# A nanobody interface on a bacterial phenylacetic acid degradation-related protein

The nanobody covered a surface of β-strands and adjoining loops on its target, a bacterial phenylacetic acid degradation-related protein. Leucines lay among threonines, glutamines and a serine there, with charged residues to one side.

Target sequence: MSVKQEKVLQALRRQVSEQPLAPKMGLDLIEVSPGRSKVTMQTGSWCLNILGGIHGTAIFALIDEAFQAACNAYGTVAVALNMTLTFHQAPQVGEVLTAAAQELHRGGRTATYLISVTDSENRLIATCQALAYRKKERLPFLPDDAA

Starting nanobody: QVQLQESGGGLVQAGGSLRLSCAASERLSRFLFVGWFRQGPGKEREFAAAIVWVFGSTYYADSVKGRFTISRDNDKNTVYLQMNSLKPDDTAVYYCAAIRSVPDSFPLTAGDFAYWGQGTQVTVSS

In silico complex, binder last:
Amino acid sequence: MSVKQEKVLQALRRQVSEQPLAPKMGLDLIEVSPGRSKVTMQTGSWCLNILGGIHGTAIFALIDEAFQAACNAYGTVAVALNMTLTFHQAPQVGEVLTAAAQELHRGGRTATYLISVTDSENRLIATCQALAYRKKERLPFLPDDAA
Amino acid sequence: QVQLQESGGGLVQAGGSLRLSCAASERLSRFLFVGWFRQGPGKEREFAAAIVWVFGSTYYADSVKGRFTISRDNDKNTVYLQMNSLKPDDTAVYYCAAIRSVPDSFPLTAGDFAYWGQGTQVTVSS
């Protein structure tokens, strides 16, 4: 890993940890590199749906955090064009869920990602296929690295 | 305990075709990737083809692109590998494999997969 890549990842980790949504939803970025990430989420009574299970929006937020971290880890801005989410089975309330994101293909302006959500017993909870649009701008929170 | 069982291997002449099948003791929809690896004589186990079960997206090793087709049948809980235009270099034991979460790397390697069948021999004679 180059010195420039390390600086990008360090800035990204700080930005992700400081965003207000992360502590409110218990999101924790545990791994990140260009095109890859892992994020955990502690579930509990705060994220219940009307049936007493884990709200799909909470699972999507976990997925989106993993996707956002992975696709922006190159140091240029990337945004979502499309995200298709499939729920396979309900997790138990109180479990820690893990989203893992991996870039599968990198085109000229786009990149395709697969994101999985698993529980502590490695059961597949949800899958997301996402399309990122890659912009030319550097991430706005990167230090000016003239050195 | 997940059991994967391959079938459909055998002896075929170069240029011929075979279709492999893999049945599972668990719903294959419970896995993220389901696919095929192969191990030729004196070689390491190498990726051949995989499908993202829920989306149907397919991925192939360069050595088999255009000749092999992976497919799924959710009702029969089965994944298939249609192998056309077979070459002697395709001679290998073919393994069905599956994983529940996003792999650590892409392209896929054998180290990314957690569940394996016992394998079925494919032999292509010249």
């Amino acid at each position: 890993m180059s010195v420039k890549q390390e600086k990008v990842l360090q800035a990204l980790r700080r930005q992700v940890s400081e965003q207000p949504l992360a502590p409110k939803m218990g999101l924790d970025l545990i791994e990140v590199s260009p095109g890859r990430s892992k994020v955990t989420m502690q579930t509990g009574s705060w994220c219940l749906n009307i049936l007493g299970g884990i709200h799909g929006t909470a699972i999507f937020a976990l997925i989106d955090e993993a996707f956002q971290a992975a696709c922006n880890a190159y140091g240029t801005v990337a945004v979502a064009l499309n995200m298709t989410l499939t729920f396979h089975q309900a997790p138990q309330v109180g479990e820690v869920l893990t989203a893992a994101a991996q870039e599968l293909h990198r085109g000229g302006r786009t990149a395709t990602y697969l994101i999985s959500v698993t529980d502590s017993e490695n059961r597949l909870i949800a899958t997301c296929q996402a399309l990122a649009y890659r912009k030319k701008e550097r991430l706005p929170f990167l230090p000016d690295d003239a050195a | 305990q997940v059991q994967l069982q391959e079938s459909g291997g055998g002896l075929v002449q170069a240029g011929g075709s075979l279709r492999l099948s893999c049945a599972a003791s668990e719903r294959l929809s419970r896995f993220l990737f389901v696919g095929w690896f192969r191990q030729g004589p004196g070689k390491e186990r190498e990726f051949a083809a995989a499908i993202v079960w829920v989306f149907g997206s397919t991925y192939y090793a360069d050595s088999v692109k255009g000749r092999f087709t992976i497919s799924r049948d959710n009702d029969k809980n089965t994944v298939y590998l249609q192998m056309n235009s077979l070459k002697p270099d395709d001679t290998a034991v073919y393994y069905c494999a599956a994983i529940r979460s996003v792999p650590d790397s892409f392209p896929l390697t054998a180290g990314d997969f957690a569940y394996w069948g016992q394998g079925t021999q494919v032999t292509v004679s010249s």

All structures and binding changes came from computational prediction rather than measurement. Residues are numbered sequentially along each chain, without an antibody numbering scheme. Every replacement was made in the binder, and each design was built on and compared with the best so far, termed the reference.

## CDR1 and CDR3

The first design combined p.Arg30Ser and p.Phe33Leu in CDR1. Arg30 had packed against and hydrogen-bonded to target Gln89, while Phe33 had rested on target Leu114. Relative to the starting nanobody, the pair raised predicted affinity and became the reference. Ser30 only grazed target Leu124 and Leu33 made no steady contact, while binder Leu32 gained target Ser116 and binder Phe55 lost target Leu114. Smaller side chains may have let the loop settle differently, although neither could be credited alone.

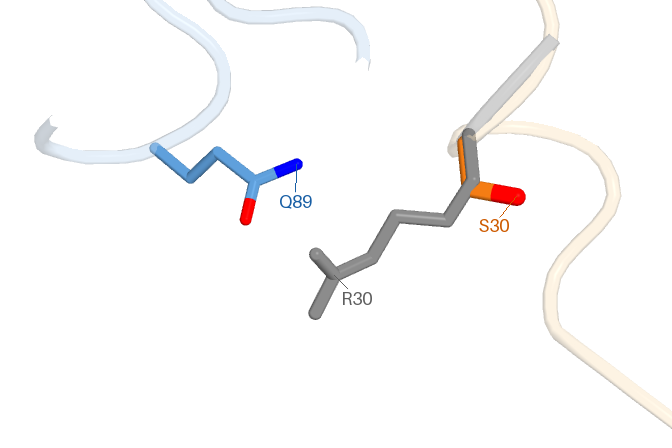
The p.Arg30Ser replacement beside target Gln89, with the old side chain gray, the new one orange and the target blue. Here and below, any dashes link polar atoms that lie close in one sampled model; only those that persist from model to model count as bonds in the text.

In CDR3, p.Pro103Arg replaced a proline that brushed target Gln102. The binder was now predicted to bind far less readily. No reliable pose emerged, perhaps because the loop needed proline's backbone constraint.

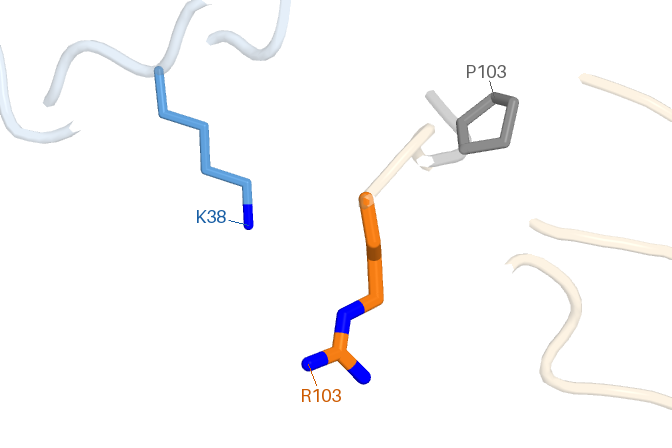
The p.Pro103Arg replacement with target Lys38.

Next, p.Leu32Phe and p.Ser101Thr altered a leucine seated on target Leu114, Ser116 and Thr127, and a serine skimming target Ser116, Thr118 and Asn122. Modelled binding was severely impaired. The binder could not be placed with confidence; either larger side chain may have crowded the surface.

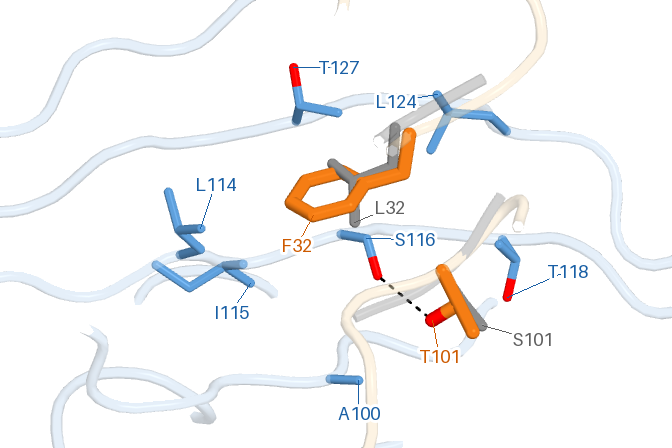
The p.Leu32Phe and p.Ser101Thr replacements among target residues including Leu114, Ser116, Thr118 and Thr127.

The replacement p.Asp104Asn neutralised a CDR3 residue that formed salt bridges with target Arg36 and Lys38. Against the reference, predicted affinity stayed near baseline, and the change was not retained. The bridges disappeared, but a backbone hydrogen bond to Arg36 survived and binder Phe55 gained target Thr86. The charge therefore appeared dispensable, as it often is where water competes for ion pairs.

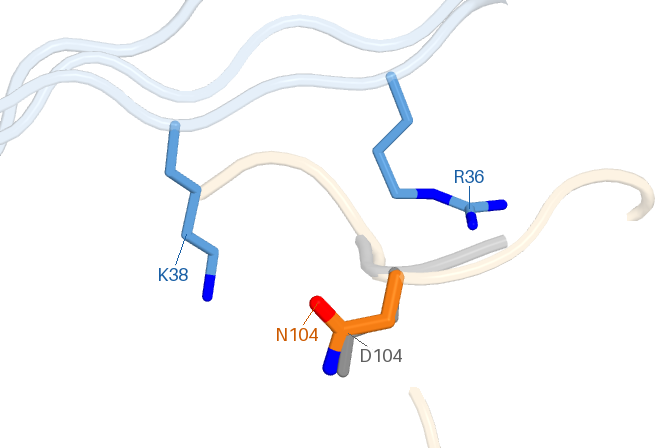
The p.Asp104Asn replacement with target Arg36 and Lys38.

## Around target Gln129, Leu104 and Leu124

The design pairing p.Ser57Val with p.Ser105Met changed a CDR2 serine hydrogen-bonded to target Gln129 and a CDR3 serine in slight contact with target Gln102. It was expected to bind much less readily, and yielded no dependable pose. Valine cannot make serine's side-chain hydrogen bond, but methionine's bulk could also have been responsible.

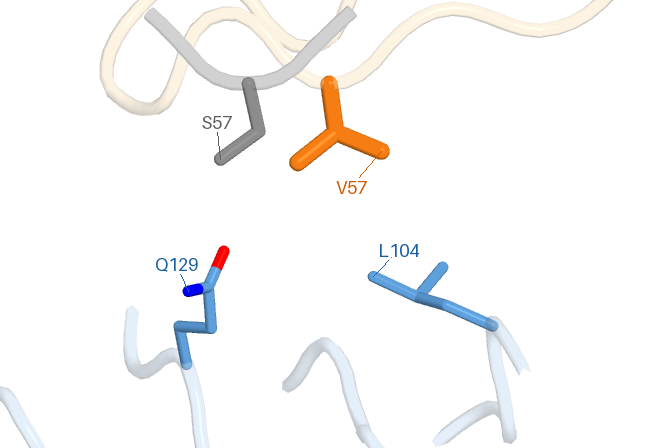
The p.Ser57Val replacement with target Leu104 and Gln129.

Another design joined p.Ser30Thr, at the fringe of target Leu124, with p.Phe106Gly, which removed a CDR3 ring lying on target Gln102 and Leu104. Predicted binding was impaired. Thr30 remained peripheral and Gly106 only grazed target Gln102, Glu103 and Leu104, although binder Leu33 gained target Leu114. Lost aromatic packing seemed the likelier cause, but was not tested separately.

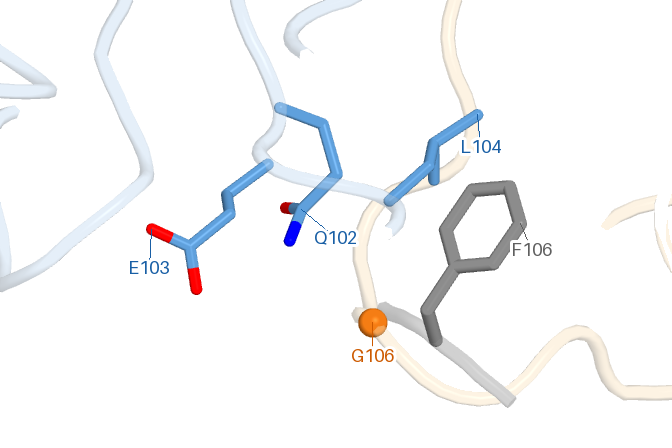
The p.Phe106Gly replacement with target Gln102, Glu103 and Leu104.

In CDR1, p.Phe31Leu exchanged a ring that scarcely reached target Leu124. Compared with the reference, it lowered computed affinity. Leucine made the same marginal contact, so the contacts did not explain the decline.

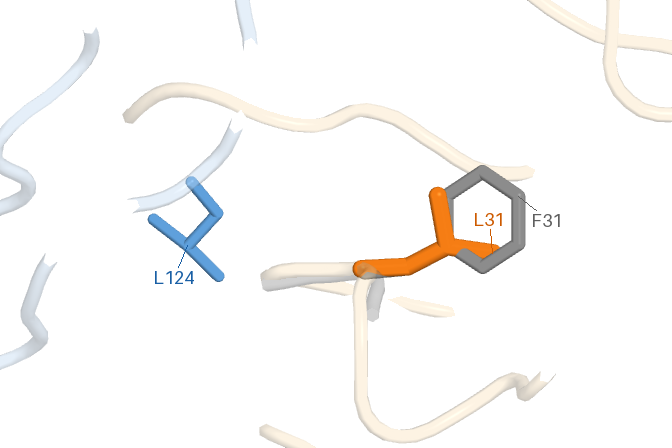
The p.Phe31Leu replacement with target Leu124.

The replacements p.Tyr59Leu and p.Ser105Thr affected a CDR2 tyrosine resting on target Leu104 and the serine bordering target Gln102. With both, the binder was predicted to bind more readily, and this design became the reference. Leu59 touched Leu104 only lightly, and Thr105 had no persistent contact. No new interaction accounted for the gain, which could not be assigned to either replacement.

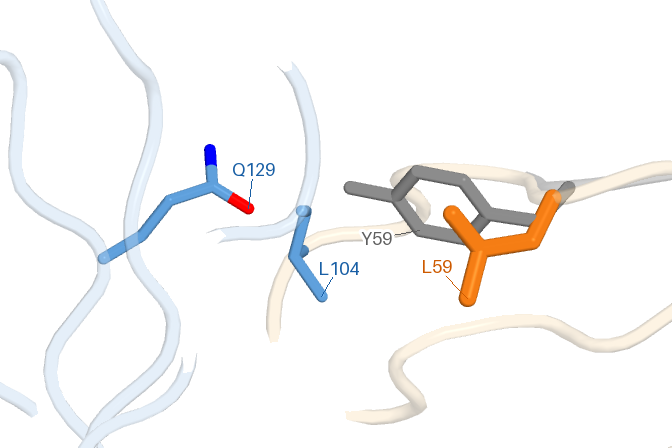
The p.Tyr59Leu replacement with target Leu104 and Gln129.

## The strands beneath CDR2 and CDR3

In CDR2, p.Phe55Asn replaced a ring spanning target Thr84, Thr127, Cys128 and Gln129. Computed binding was greatly impaired. Asparagine offered a hydrogen bond to Gln129, apparently a poor exchange for broad packing across the strands.

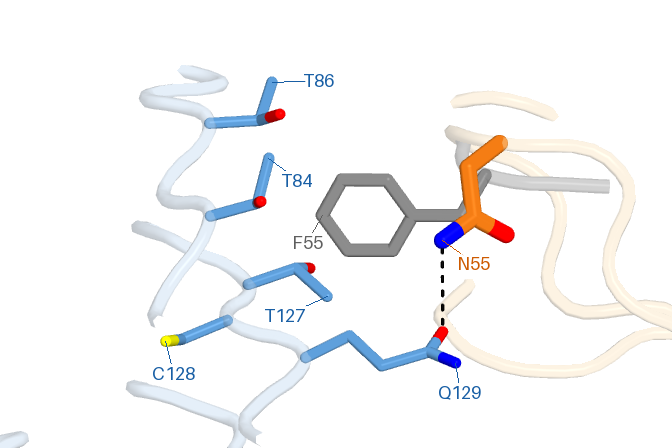
The p.Phe55Asn replacement with target Thr84, Thr86, Thr127, Cys128 and Gln129.

The replacement p.Val102Ala shortened a CDR3 residue that contacted target Ala100, Gln102, Leu114, Ile115 and Ser116. It raised predicted affinity above that of the reference and was carried forward. Ala102 kept only the packing on target Ala100 and a backbone hydrogen bond to target Ser116. However, binder Phe55, Pro103 and Asp104 gained packing on target Thr86, Gln102 and Arg36, respectively, suggesting that a smaller side chain let the surrounding interface sit closer.

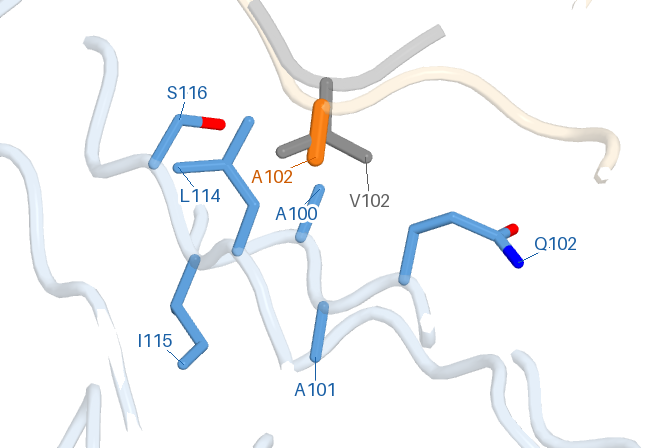
The p.Val102Ala replacement among target residues including Ala100, Gln102, Leu114 and Ser116.

With binder Pro103 now lying against target Gln102, p.Pro103Tyr was introduced. The resulting binder was predicted to engage far less readily, and its placement was uncertain. Since arginine had behaved similarly, proline's compact, constrained ring was probably what suited this position.

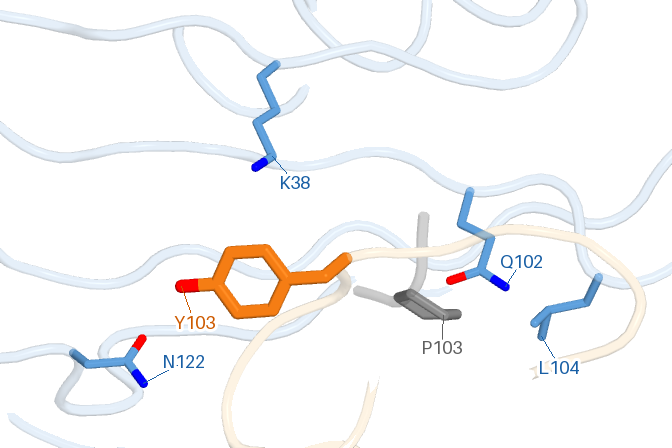
The p.Pro103Tyr replacement with target Lys38, Gln102, Leu104 and Asn122.

Together, p.Ser57Leu and p.Asp104Tyr removed the hydroxyl bonded to target Gln129 and the carboxylate that paired with target Arg36 and Lys38 near the like-charged Glu31. Binding, as modelled, was strongly impaired. Leu57 merely brushed target Leu104 and Gln129, and binder Phe55 lost target Thr86. Tyr104 kept the backbone bond to Arg36, packed against both basic residues and hydrogen-bonded to Lys38. The earlier tolerance of asparagine at 104 pointed towards the loss of Ser57, although tyrosine's size remained a possible cause.

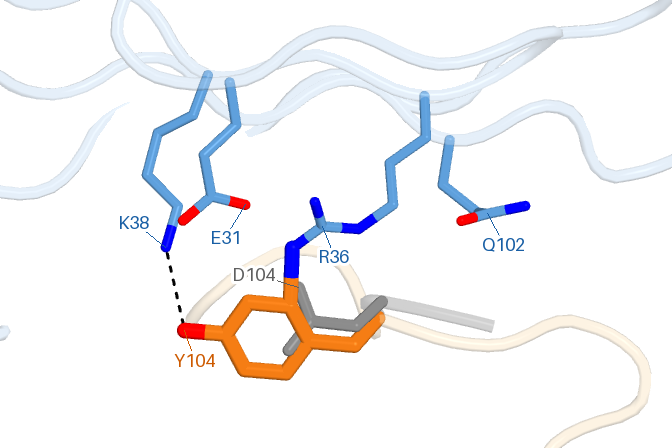
The p.Asp104Tyr replacement with target Glu31, Arg36, Lys38 and Gln102.

The replacement p.Phe55Leu put an aliphatic side chain where the ring covered target Thr84, Thr86, Thr127, Cys128 and Gln129. Predicted affinity fell far below that of the reference. Leucine packed only against Gln129, implying that hydrophobicity was insufficient without the ring's reach and flat face.

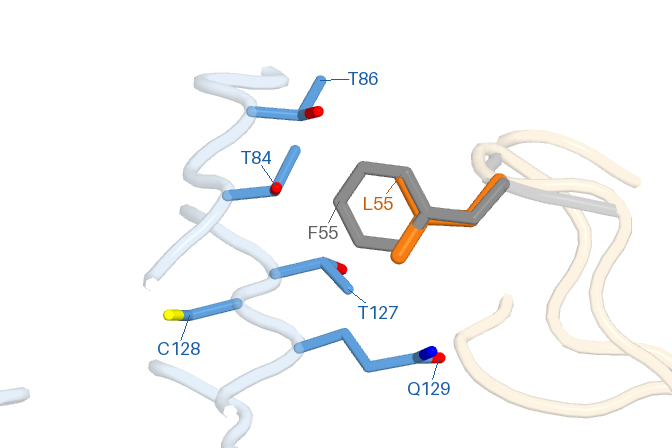
The p.Phe55Leu replacement with target Thr84, Thr86, Thr127, Cys128 and Gln129.

## Around target Leu114 and the Asn122 loop

The pair p.Leu33Gly and p.Thr105Glu changed a leucine that by now rested on target Leu114 and a threonine grazing target Gln102. This binder was expected to bind much less readily, and no convincing pose was found. Glycine may have loosened CDR1, or the added negative charge may have been poorly accommodated.

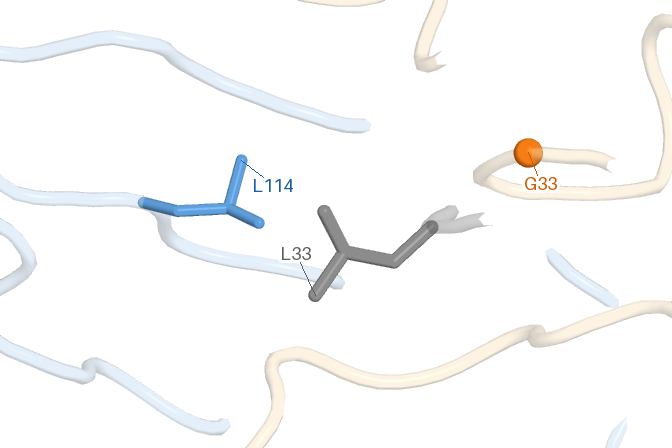
The p.Leu33Gly replacement with target Leu114.

In the design carrying p.Phe31Gly and p.Arg100Tyr, the original phenylalanine had skimmed target Leu124 and the arginine had lain against target Asn122. Predicted binding was heavily impaired. Gly31 stayed marginal, and Tyr100 only brushed target Thr118, Asn122 and Leu124. Binder Phe55 and Asp104 also lost packing on target Thr86 and Arg36, respectively, so either replacement may have shifted the loops.

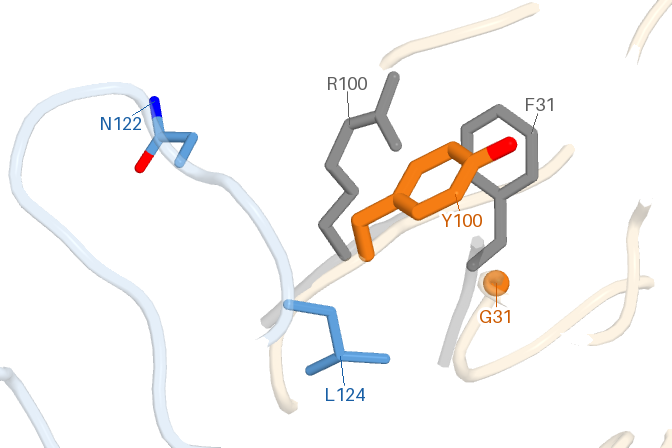
The p.Arg100Tyr and p.Phe31Gly replacements with target Asn122 and Leu124.

The replacements p.Leu32Ser and p.Phe55Ser removed the leucine on target Leu114, Ser116 and Thr127, and the ring stretching from target Thr84 to Gln129. They sharply lowered computed affinity relative to the reference. The serines hydrogen-bonded to Ser116 and Gln129, respectively, and binder Arg100 bonded to the backbone of target Asn122. Target Leu114 gained contact with binder Ala102 but lost binder Val52. The new polar bonds apparently could not compensate for the lost packing.

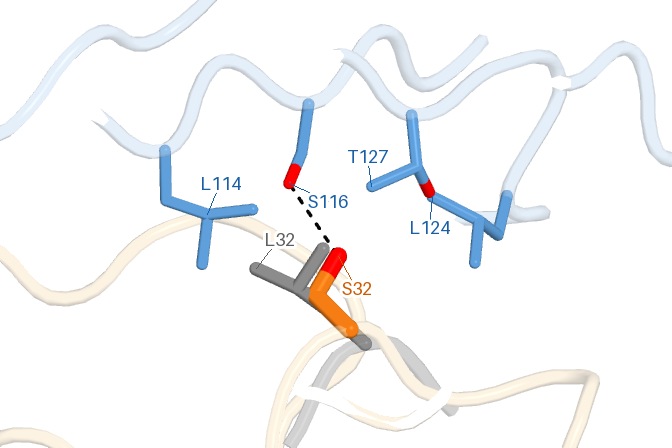
The p.Leu32Ser replacement with target Leu114, Ser116, Leu124 and Thr127.

## The interface as a whole

The best design carried p.Arg30Ser, p.Phe33Leu, p.Tyr59Leu, p.Val102Ala and p.Ser105Thr. Its interface was modelled with confidence, and its predicted binding was far better than that of the starting nanobody.

Final sequence: QVQLQESGGGLVQAGGSLRLSCAASERLSSFLLVGWFRQGPGKEREFAAAIVWVFGSTLYADSVKGRFTISRDNDKNTVYLQMNSLKPDDTAVYYCAAIRSAPDTFPLTAGDFAYWGQGTQVTVSS

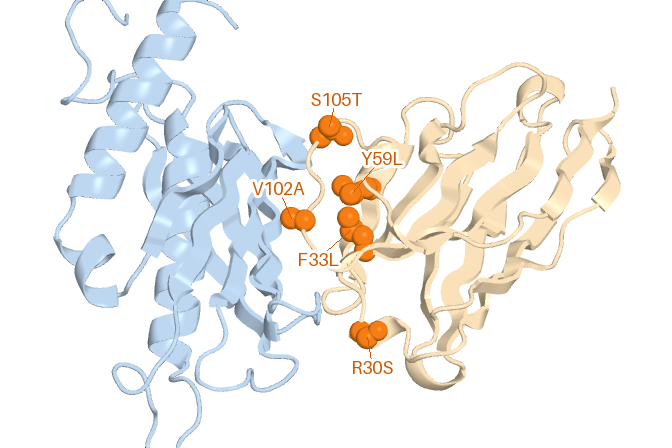
The final complex, with the target pale blue, the binder pale orange and side chains that differ from the start as orange spheres.

The predictions favored a binder that covered the strands with well-fitted nonpolar side chains. The clearest preference was an aromatic ring at binder position 55, over target Thr84, Thr86 and Thr127 to Gln129. In CDR3, they favored a small residue at 102 and proline at 103, while position 104 kept its backbone bond to target Arg36 with or without a charge. Phenylalanine was preferred at binder position 31 despite little direct contact.

Paired replacements gave more tentative support to binder Leu32 and Leu33 over target Leu114, binder Ser57 bonded to target Gln129, binder Arg100 against target Asn122, and binder Phe106 on target Gln102 and Leu104. The predictions argued against adding bulk at binder positions 102 and 103, stripping large loop residues to glycine, and trading broad packing for isolated hydrogen bonds.